Swapping side chains in an antibody against a Varibaculum protein

The target was UPF0237 protein HMPREF1862_00231 from Varibaculum: MKKPGSRNREIAGKERKLKHVKAIMTVTGIDHTGIIAAVSQALAQNQVNITNVSQTLMDEYFTMIMQLEFDENQIGLAQVQVAMAPVEEAERLVIKVQAEELFNAMHKL

The starting antibody Fv had a heavy chain (HC) and a light chain (LC), each numbered sequentially: VH: EVKLLESGPGLVAPSESLSITCTISGFSDTNFFISWIRQPPGKGLEWLGVIAATGAKYFNSLFKSRLSITRDNSKSQVFLEMDSLQTDDTAMYYCAKLFDNSDGEYWGQGTSVTVSS VL: EIVMTQSPKFMSTSIGDRVNITCKATQNIGDYLTWYQQKPGQSPQALIFLASDRNTGVPARFTGSGSGTDFTLTINNVKSEDLADYFCLQSDDVPYTFGSGTKLEIK

The predicted pose of the binder on its target:
């Protein structure tokens, strides 16, 4: 047996497409103090880098879209969503994380 | 080398609670996520939920109201608790570290839980 | 929640045959799909990661194909030790969801 299964990006002789995954995260809810701090802290705790942020308030409605980058060898896409679940509950937010490629395929032609 | 072993009660009376311990050896990664999965006799697999090393959790909505997942990193243990068991909760219960790009996939051998009076 | 529809539920086949097992997802999951084999009395073992990448030690006669919503596990040259249940799992989004399973019998 030559190859470890999970750590080797050499499964079937292939390099996996993205070691540094780019993702889009959307955050919506009713505005209150501490939303950005809570979201950012959870991302930092999981080694997820924020590469771009756009945030808007419409009356009491908070909306934010973030571009994220992370090493999929350290944390997976769905695991980032799991890491956000405590923030969703504590701050009463809706947070959704999608791979940028899937996001673009769903929303652009 | 990561190994997982479930330890549970075997037999539980209806309306009682279930508690299962997953003991992990070879644990060294603070980013190690543990899932709980069950398999009723003759049926497929049901993913119950997951806990991160940080304690962040996500539960399958079908079980969320009666499910608790916790972990003690100092003992390398993860705990599943489920309330108000009924006979259709009879199943093999597994803990698993499911595939991510950083590590392999590891399943415990499972522990059988029978809910019967 | 992403529903995985797996077929067939049951298949009886002969040694040497080719078998196809399919999973269909209710939304695009990219290639975030794992195939499992579960032999009687054992826990599941991963065969194929990321739709097509064989796990270490898995014979080349097991191949995975597809992406997006339609996925296929192919078993070429079926052997007696392939008697098992087979499942898919999507890991694109939580909650993770399994296909209903395929019981493969060898005549």
């Amino acid at each position: 047996m030559k190859k470890p299964g999970s750590r080797n990006r050499e499964i079937a002789g292939k390099e996996r497409k993205l070691k540094h995954v780019k993702a889009i995260m959307t955050v919506t809810g009713i505005d209150h103090t501490g939303i950005i701090a809570a979201v950012s802290q959870a991302l930092a705790q999981n080694q997820v880098n924020i590469t771009n942020v756009s945030q808007t308030l419409m009356d009491e409605y908070f909306t934010m879209i973030m571009q994220l980058e992370f090493d999929e060898n350290q944390i997976g896409l769905a695991q980032v969503q799991v890491a956000m679940a405590p923030v969703e509950e504590a701050e009463r937010l809706v947070i959704k994380v999608q791979a940028e490629e899937l996001f673009n395929a769903m929303h652009k032609l | 080398e990561v190994k997982l072993l479930e330890s549970g009660p075997g037999l539980v009376a209806p309306s009682e609670s279930l508690s299962i311990t997953c003991t992990i050896s070879g644990f060294s990664d603070t980013n190690f996520f543990i899932s709980w999965i069950r398999q009723p006799p003759g049926k497929g697999l049901e993913w119950l939920g997951v806990i991160a090393a940080t304690g962040a959790k996500y539960f399958n909505s079908l079980f969320k109201s009666r499910l608790s997942i916790t972990r003690d990193n100092s003992k390398s243990q993860v705990f599943l608790e489920m309330d108000s068991l009924q006979t259709d909760d009879t199943a093999m219960y597994y803990c698993a570290k499911l595939f991510d790009n950083s590590d392999g996939e590891y399943w415990g051998q499972g522990t059988s839980v029978t809910v019967s009076s | 929640e992403i529903v995985m529809t797996q077929s067939p539920k049951f298949m009886s086949t002969s040694i040497g045959d080719r078998v196809n097992i399919t999973c269909k997802a209710t939304q695009n999951i990219g290639d975030y799909l794992t195939w499992y084999q579960q032999k009687p009395g054992q826990s599941p073992q991963a065969l194929i990661f990321l739709a097509s990448d064989r796990n270490t030690g898995v014979p080349a006669r097991f191949t995975g194909s597809g992406s997006g919503t339609d996925f296929t596990l192919t078993i070429n040259n079926v052997k007696s030790e392939d008697l098992a249940d087979y499942f898919c799992l999507q890991s694109d989004d939580v909650p993770y969801t399994f296909g209903s399973g395929t019981k493969l019998e060898i005549k």

All structures and binding effects here were computed, and confirming them would take experiments.

The first step swapped D to N at HC position 100 and D to F at LC position 92. The HC aspartate had hydrogen-bonded to target Q79, while the LC one only grazed target L77, A78 and L102. With both swaps in place, the binder was predicted to outbind the starting design, and both were kept. HC N100 lost the hydrogen bond, but LC F92 settled against target L77 and L102 as the pose shifted. A ring probably suited those leucines better than a charge, though neither swap was tested alone.

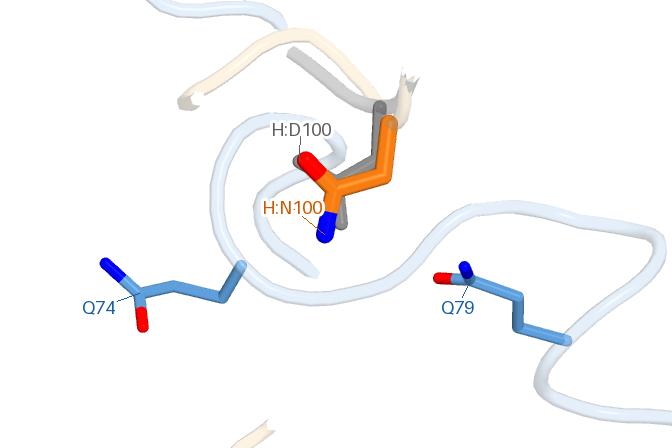
D to N at HC position 100 near target Q74 and Q79, with the old side chain gray, the new one orange and the target's residues blue. These views use one predicted model apiece and draw its polar contacts as dashes; only those that persist from model to model count as bonds in the text.

Next came V to E at HC position 50 and S to Y at HC position 102, which had touched target V82 and N73, respectively. These swaps greatly weakened predicted binding. No reliable pose emerged, but a charge beside a nonpolar valine may have been costly.

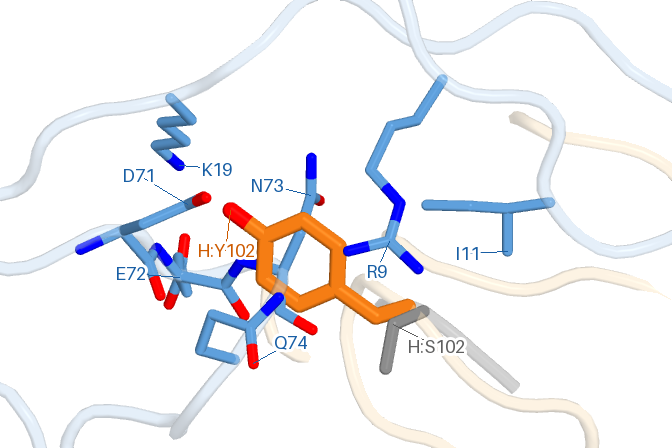
S to Y at HC position 102, laid onto the earlier pose near target E72, N73 and Q74.

The third step swapped A to P at HC position 56, against target V82 and P86, and Y to A at LC position 96, against target A78. The computed verdict was a loss. The proline added target A83, but LC A96 held no steady contact. Losing the ring plausibly cost more than the proline offered.

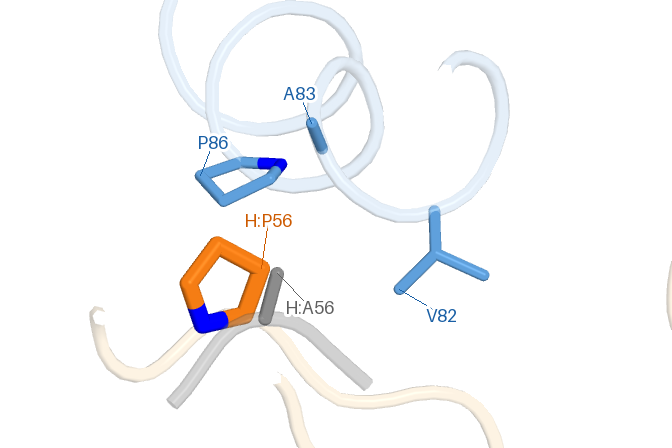
A to P at HC position 56, with target V82, A83 and P86.

Then came F to T at HC position 33, S to V at HC position 102 and R to H at LC position 54. The phenylalanine had covered target Q79 and V82, the serine had touched target N73, and the arginine's backbone had hydrogen-bonded to target K14. So changed, the binder was predicted to fall far below the best design so far. Its placement was uncertain, leaving the lost aromatic surface as only one suspect.

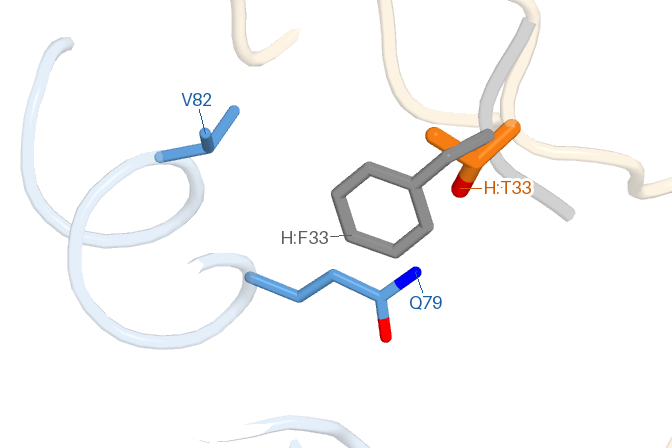
F to T at HC position 33, laid onto the earlier pose beside target Q79 and V82.

Step five combined F to I at HC position 33, D to Y at LC position 31 and F to H at LC position 92. The HC ring had rested on target Q79 and V82, the LC ring on target L77 and L102, and the aspartate had no steady partner. The trio sharply weakened modelled binding and gave no dependable pose. Disturbing both hydrophobic patches may have been too much.

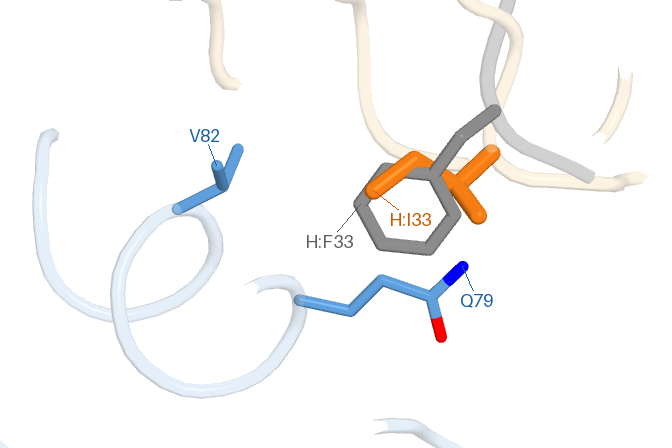
F to I at HC position 33, with target Q79 and V82.

Step six swapped Y to F at LC position 32 and Y to H at LC position 96. The former had hydrogen-bonded to target E72 and touched target L77, and the latter had met target A78. The predicted verdict was a large loss, with the pose unresolved. Phenylalanine lacks the hydroxyl for that bond, which may have contributed.

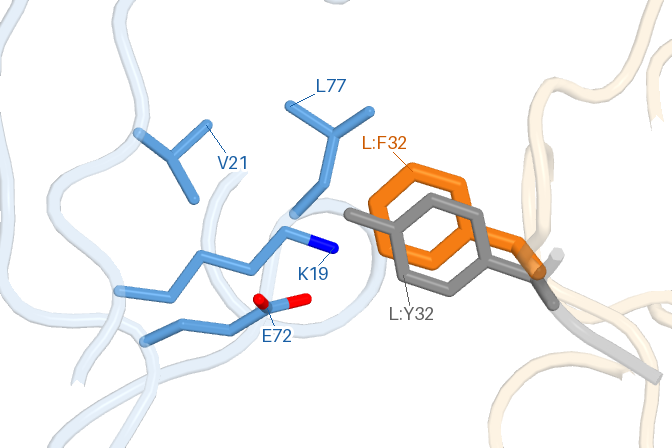
Y to F at LC position 32, near target E72 and L77.

Step seven tried V to W at HC position 50, beside target V82, and F to W at LC position 92, beside target L77 and L102. With both tryptophans, the binder was predicted to badly underperform the best design so far. HC W50 spread to target A78 and Q79, while LC W92 traded target L102 for A99. The bulk probably forced the accompanying shift, in which LC Y32 lost its bond to target E72 and LC D31 came near that like charge.

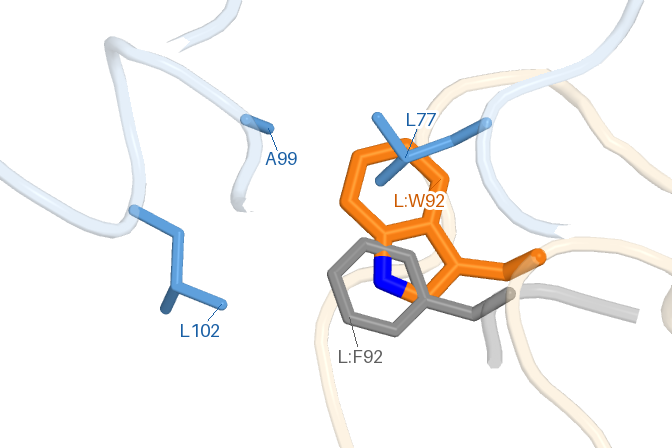
F to W at LC position 92, with target L77, A99 and L102.

Step eight swapped V to L at HC position 50, A to L at HC position 56 and R to E at LC position 54. The HC pair had between them covered target V82 and P86, and the arginine's backbone had bonded to target K14. These changes greatly weakened predicted binding. Without a trustworthy pose, crowding by the leucines remained a guess.

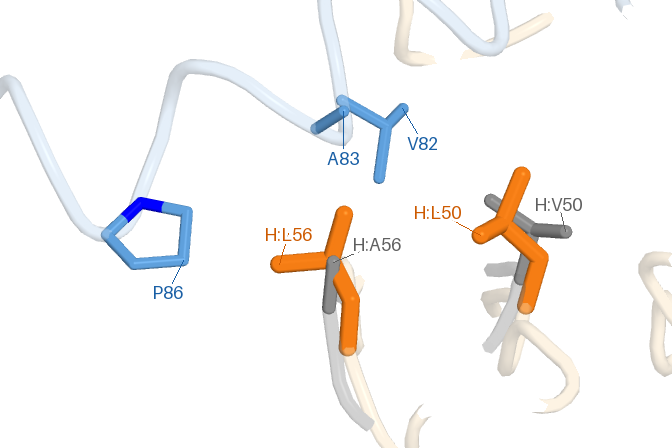
A to L at HC position 56 and V to L at HC position 50, with target V82, A83 and P86.

Next were F to M at HC position 99, which had leaned on target I11, and S to H at LC position 91, which had brushed target A78. The computed verdict was a gain, and both were carried forward. HC M99 now lay against target Q74 and I75, while LC H91 still made little contact. New hydrogen bonds joined the HC L98 backbone to target Q79, and HC N101 to target N73 instead of E72. Flexible methionine may have let its loop reseat, though the histidine could also have helped.

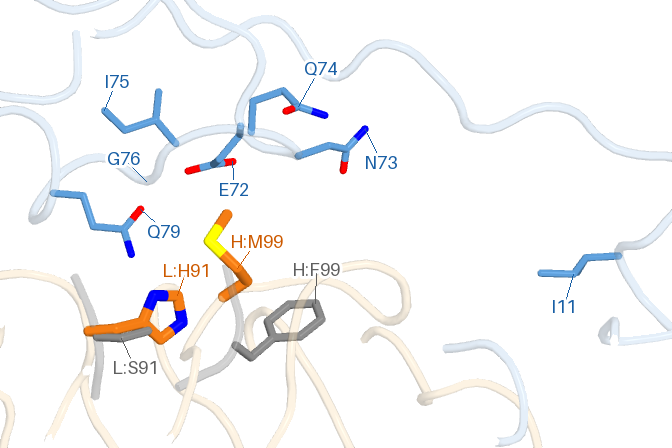
F to M at HC position 99 and S to H at LC position 91, with target I11, Q74, I75 and Q79.

Step ten swapped F to M at HC position 33, by then against target I75, Q79 and V82, and S to L at HC position 102, by then without a steady partner. With these in place, the binder was predicted to trail the best design so far by a wide margin. It docked differently, with HC M33 on target A78, Q79 and V82, and HC L102 on target R9, I11 and R16. The new contacts apparently could not replace the old fit.

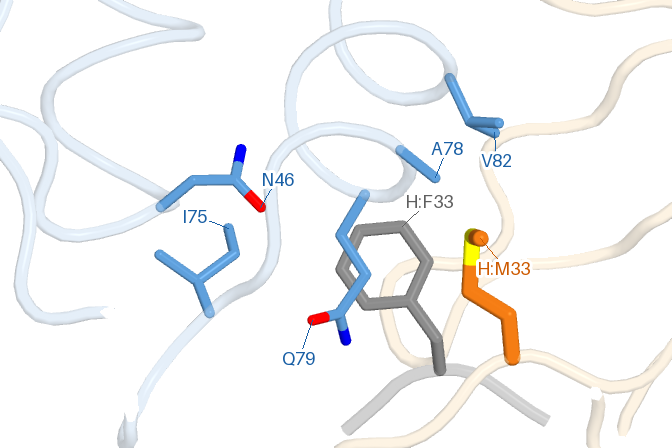
F to M at HC position 33, near target I75, A78, Q79 and V82.

Step eleven combined F to L at HC position 33, L to K at HC position 98 and L to F at LC position 50. The ring had covered target I75, Q79 and V82, the HC leucine's backbone had bonded to target Q79, and the LC leucine had skimmed target K19 and E72. Together the swaps severely weakened modelled binding. LC F50 reached target R16, but HC L33 retained only target Q79, the backbone bond vanished, and HC M99 left target Q74 and I75. These neighbouring contacts seemed to depend on one another.

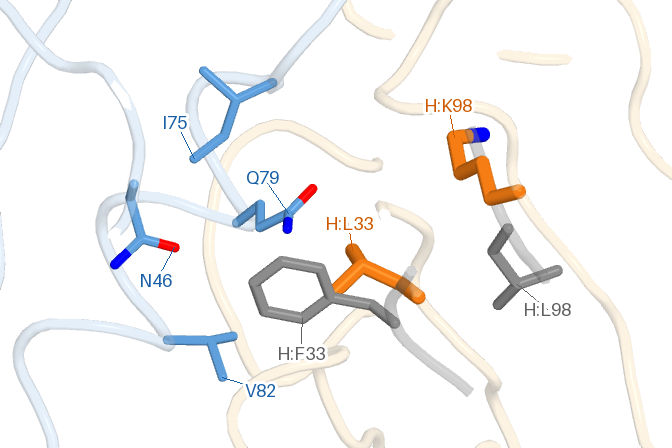
F to L at HC position 33 and L to K at HC position 98, with target I75, Q79 and V82.

Step twelve made three HC swaps: V to P at position 50, A to L at position 56 and S to R at position 102. The first two had sat over the target's V82 and P86 patch, and the serine had no lasting contact. The predicted verdict was a heavy loss. No clear pose explained it, though proline might have distorted the antibody's strand.

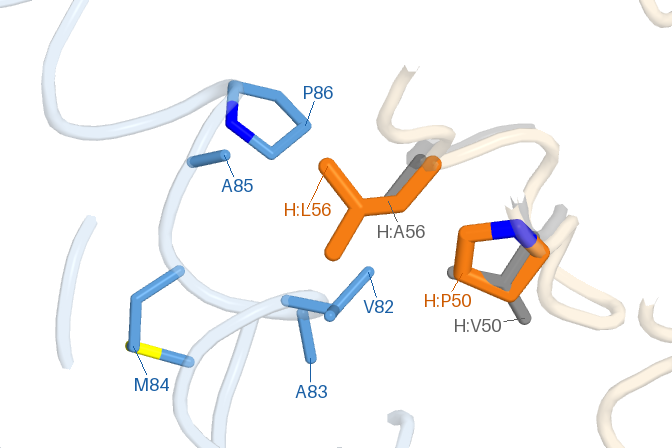
A to L at HC position 56 and V to P at HC position 50, laid onto the earlier pose near target V82 and P86.

Then came D to E at HC position 29, which had grazed target Q74, and D to S at HC position 103, which had no steady partner. With this pair, the binder was predicted to roughly match the best design so far, and neither was kept. Their contacts were unchanged, suggesting that these side chains contributed little.

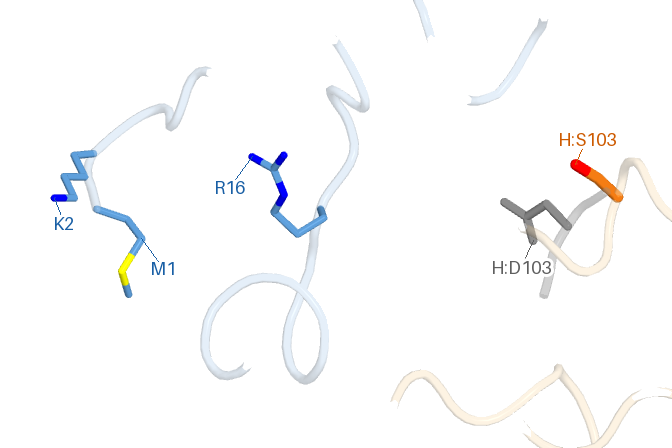
D to S at HC position 103, with target M1, K2 and R16.

Step fourteen swapped A to Y at HC position 56, S to F at HC position 102 and Y to M at LC position 96. The alanine had touched target V82 and P86, the serine nothing steadily, and the tyrosine target A78. The set greatly weakened predicted binding. HC Y56 hydrogen-bonded to target E89 and HC F102 met target R16, but LC M96 hardly reached target A78. That loosening, or the shifted pose, may have outweighed the additions.

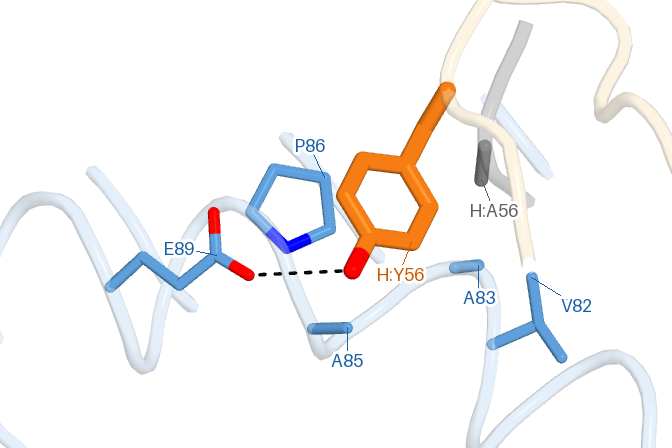
A to Y at HC position 56, near target V82, A85, P86 and E89.

Step fifteen swapped Y to S at HC position 58, S to G at HC position 102 and G to L at LC position 30. The tyrosine had rested on target V82, the serine had no regular partner, and the glycine had just reached target L102. The computed verdict was a gain, and all three stayed. HC S58 still met target V82, HC G102 remained free, and LC L30 lay against target E101 and L102. The leucine plausibly extended the nonpolar patch, although its share could not be separated.

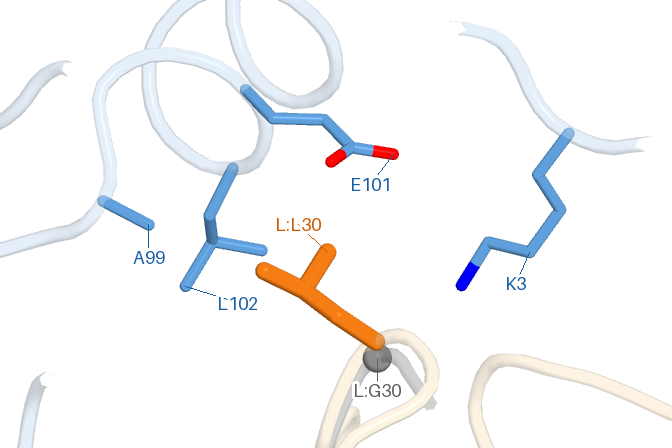
G to L at LC position 30, near target E101 and L102.

Next were L to Y at LC position 50, against target K19, and F to Y at LC position 92, against target L77 and L102. With both tyrosines, the binder was predicted to bind about as well as the best design so far, which stayed unchanged. LC Y50 hydrogen-bonded to target E72 and LC Y92 to the backbone of target A99, while HC N100 lost its bond to target E72. That loss and the cost of shedding water may have cancelled the gains.

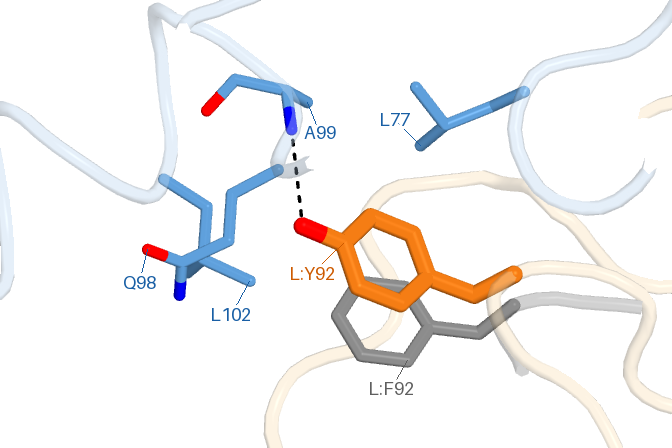
F to Y at LC position 92, near target L77, A99 and L102.

Step seventeen swapped A to S at HC position 53, which had no steady contact, and N to G at HC position 101, which had hydrogen-bonded to target N73. The swaps left predicted binding about as it was and were not kept. The backbone of HC G102 now bonded to target N73, so the loop seemed to compensate.

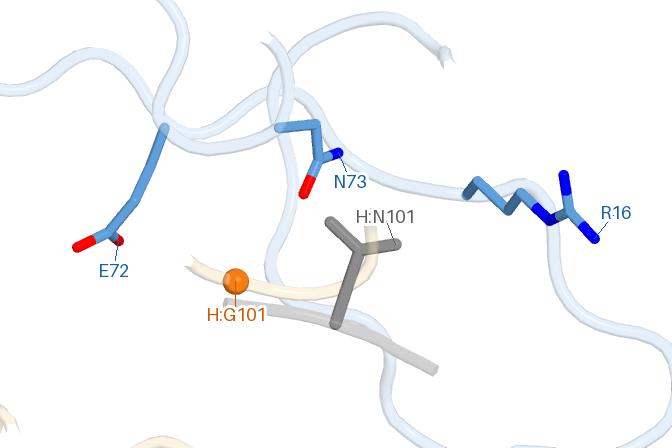
N to G at HC position 101, with target R16, E72 and N73.

The best design overall came from step fifteen and carried HC S58, M99, N100 and G102 with LC L30, H91 and F92. It had a confidently modelled interface and was predicted to bind far better than the start: VH: EVKLLESGPGLVAPSESLSITCTISGFSDTNFFISWIRQPPGKGLEWLGVIAATGAKSFNSLFKSRLSITRDNSKSQVFLEMDSLQTDDTAMYYCAKLMNNGDGEYWGQGTSVTVSS VL: EIVMTQSPKFMSTSIGDRVNITCKATQNILDYLTWYQQKPGQSPQALIFLASDRNTGVPARFTGSGSGTDFTLTINNVKSEDLADYFCLQHFDVPYTFGSGTKLEIK

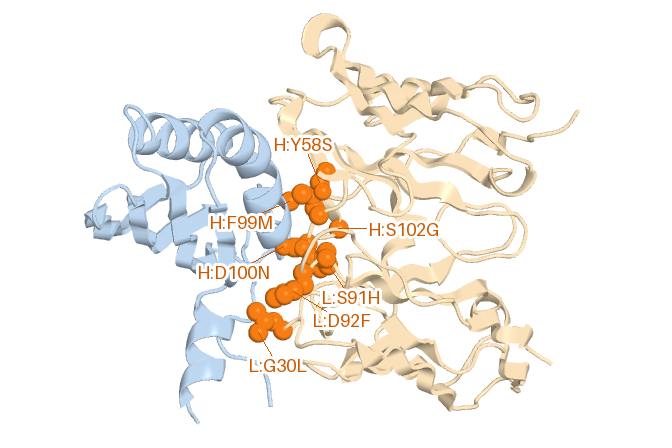
The final complex, with the target pale blue, the binder pale orange and side chains that differ from the start as orange spheres.

The predictions favored a binder that covered the target's loop and helix from E72 to P86, plus nearby L102. They favored nonpolar side chains at LC 30 and 92 around target L102, and rings at HC F33 and LC Y96 along the target helix. On the target loop, they favored flexible HC M99, with LC Y32 and HC N100 donating hydrogen bonds to target E72. Compact HC V50, A56 and S58 suited the surface around target V82 and P86.

Because swaps always came in groups, the warnings were tentative. Predicted binding fell in every design that replaced HC F33, V50 or A56, replaced LC Y96, or enlarged HC position 102. Added bulk or hydrogen bonds did not reliably help when existing contacts were lost in exchange.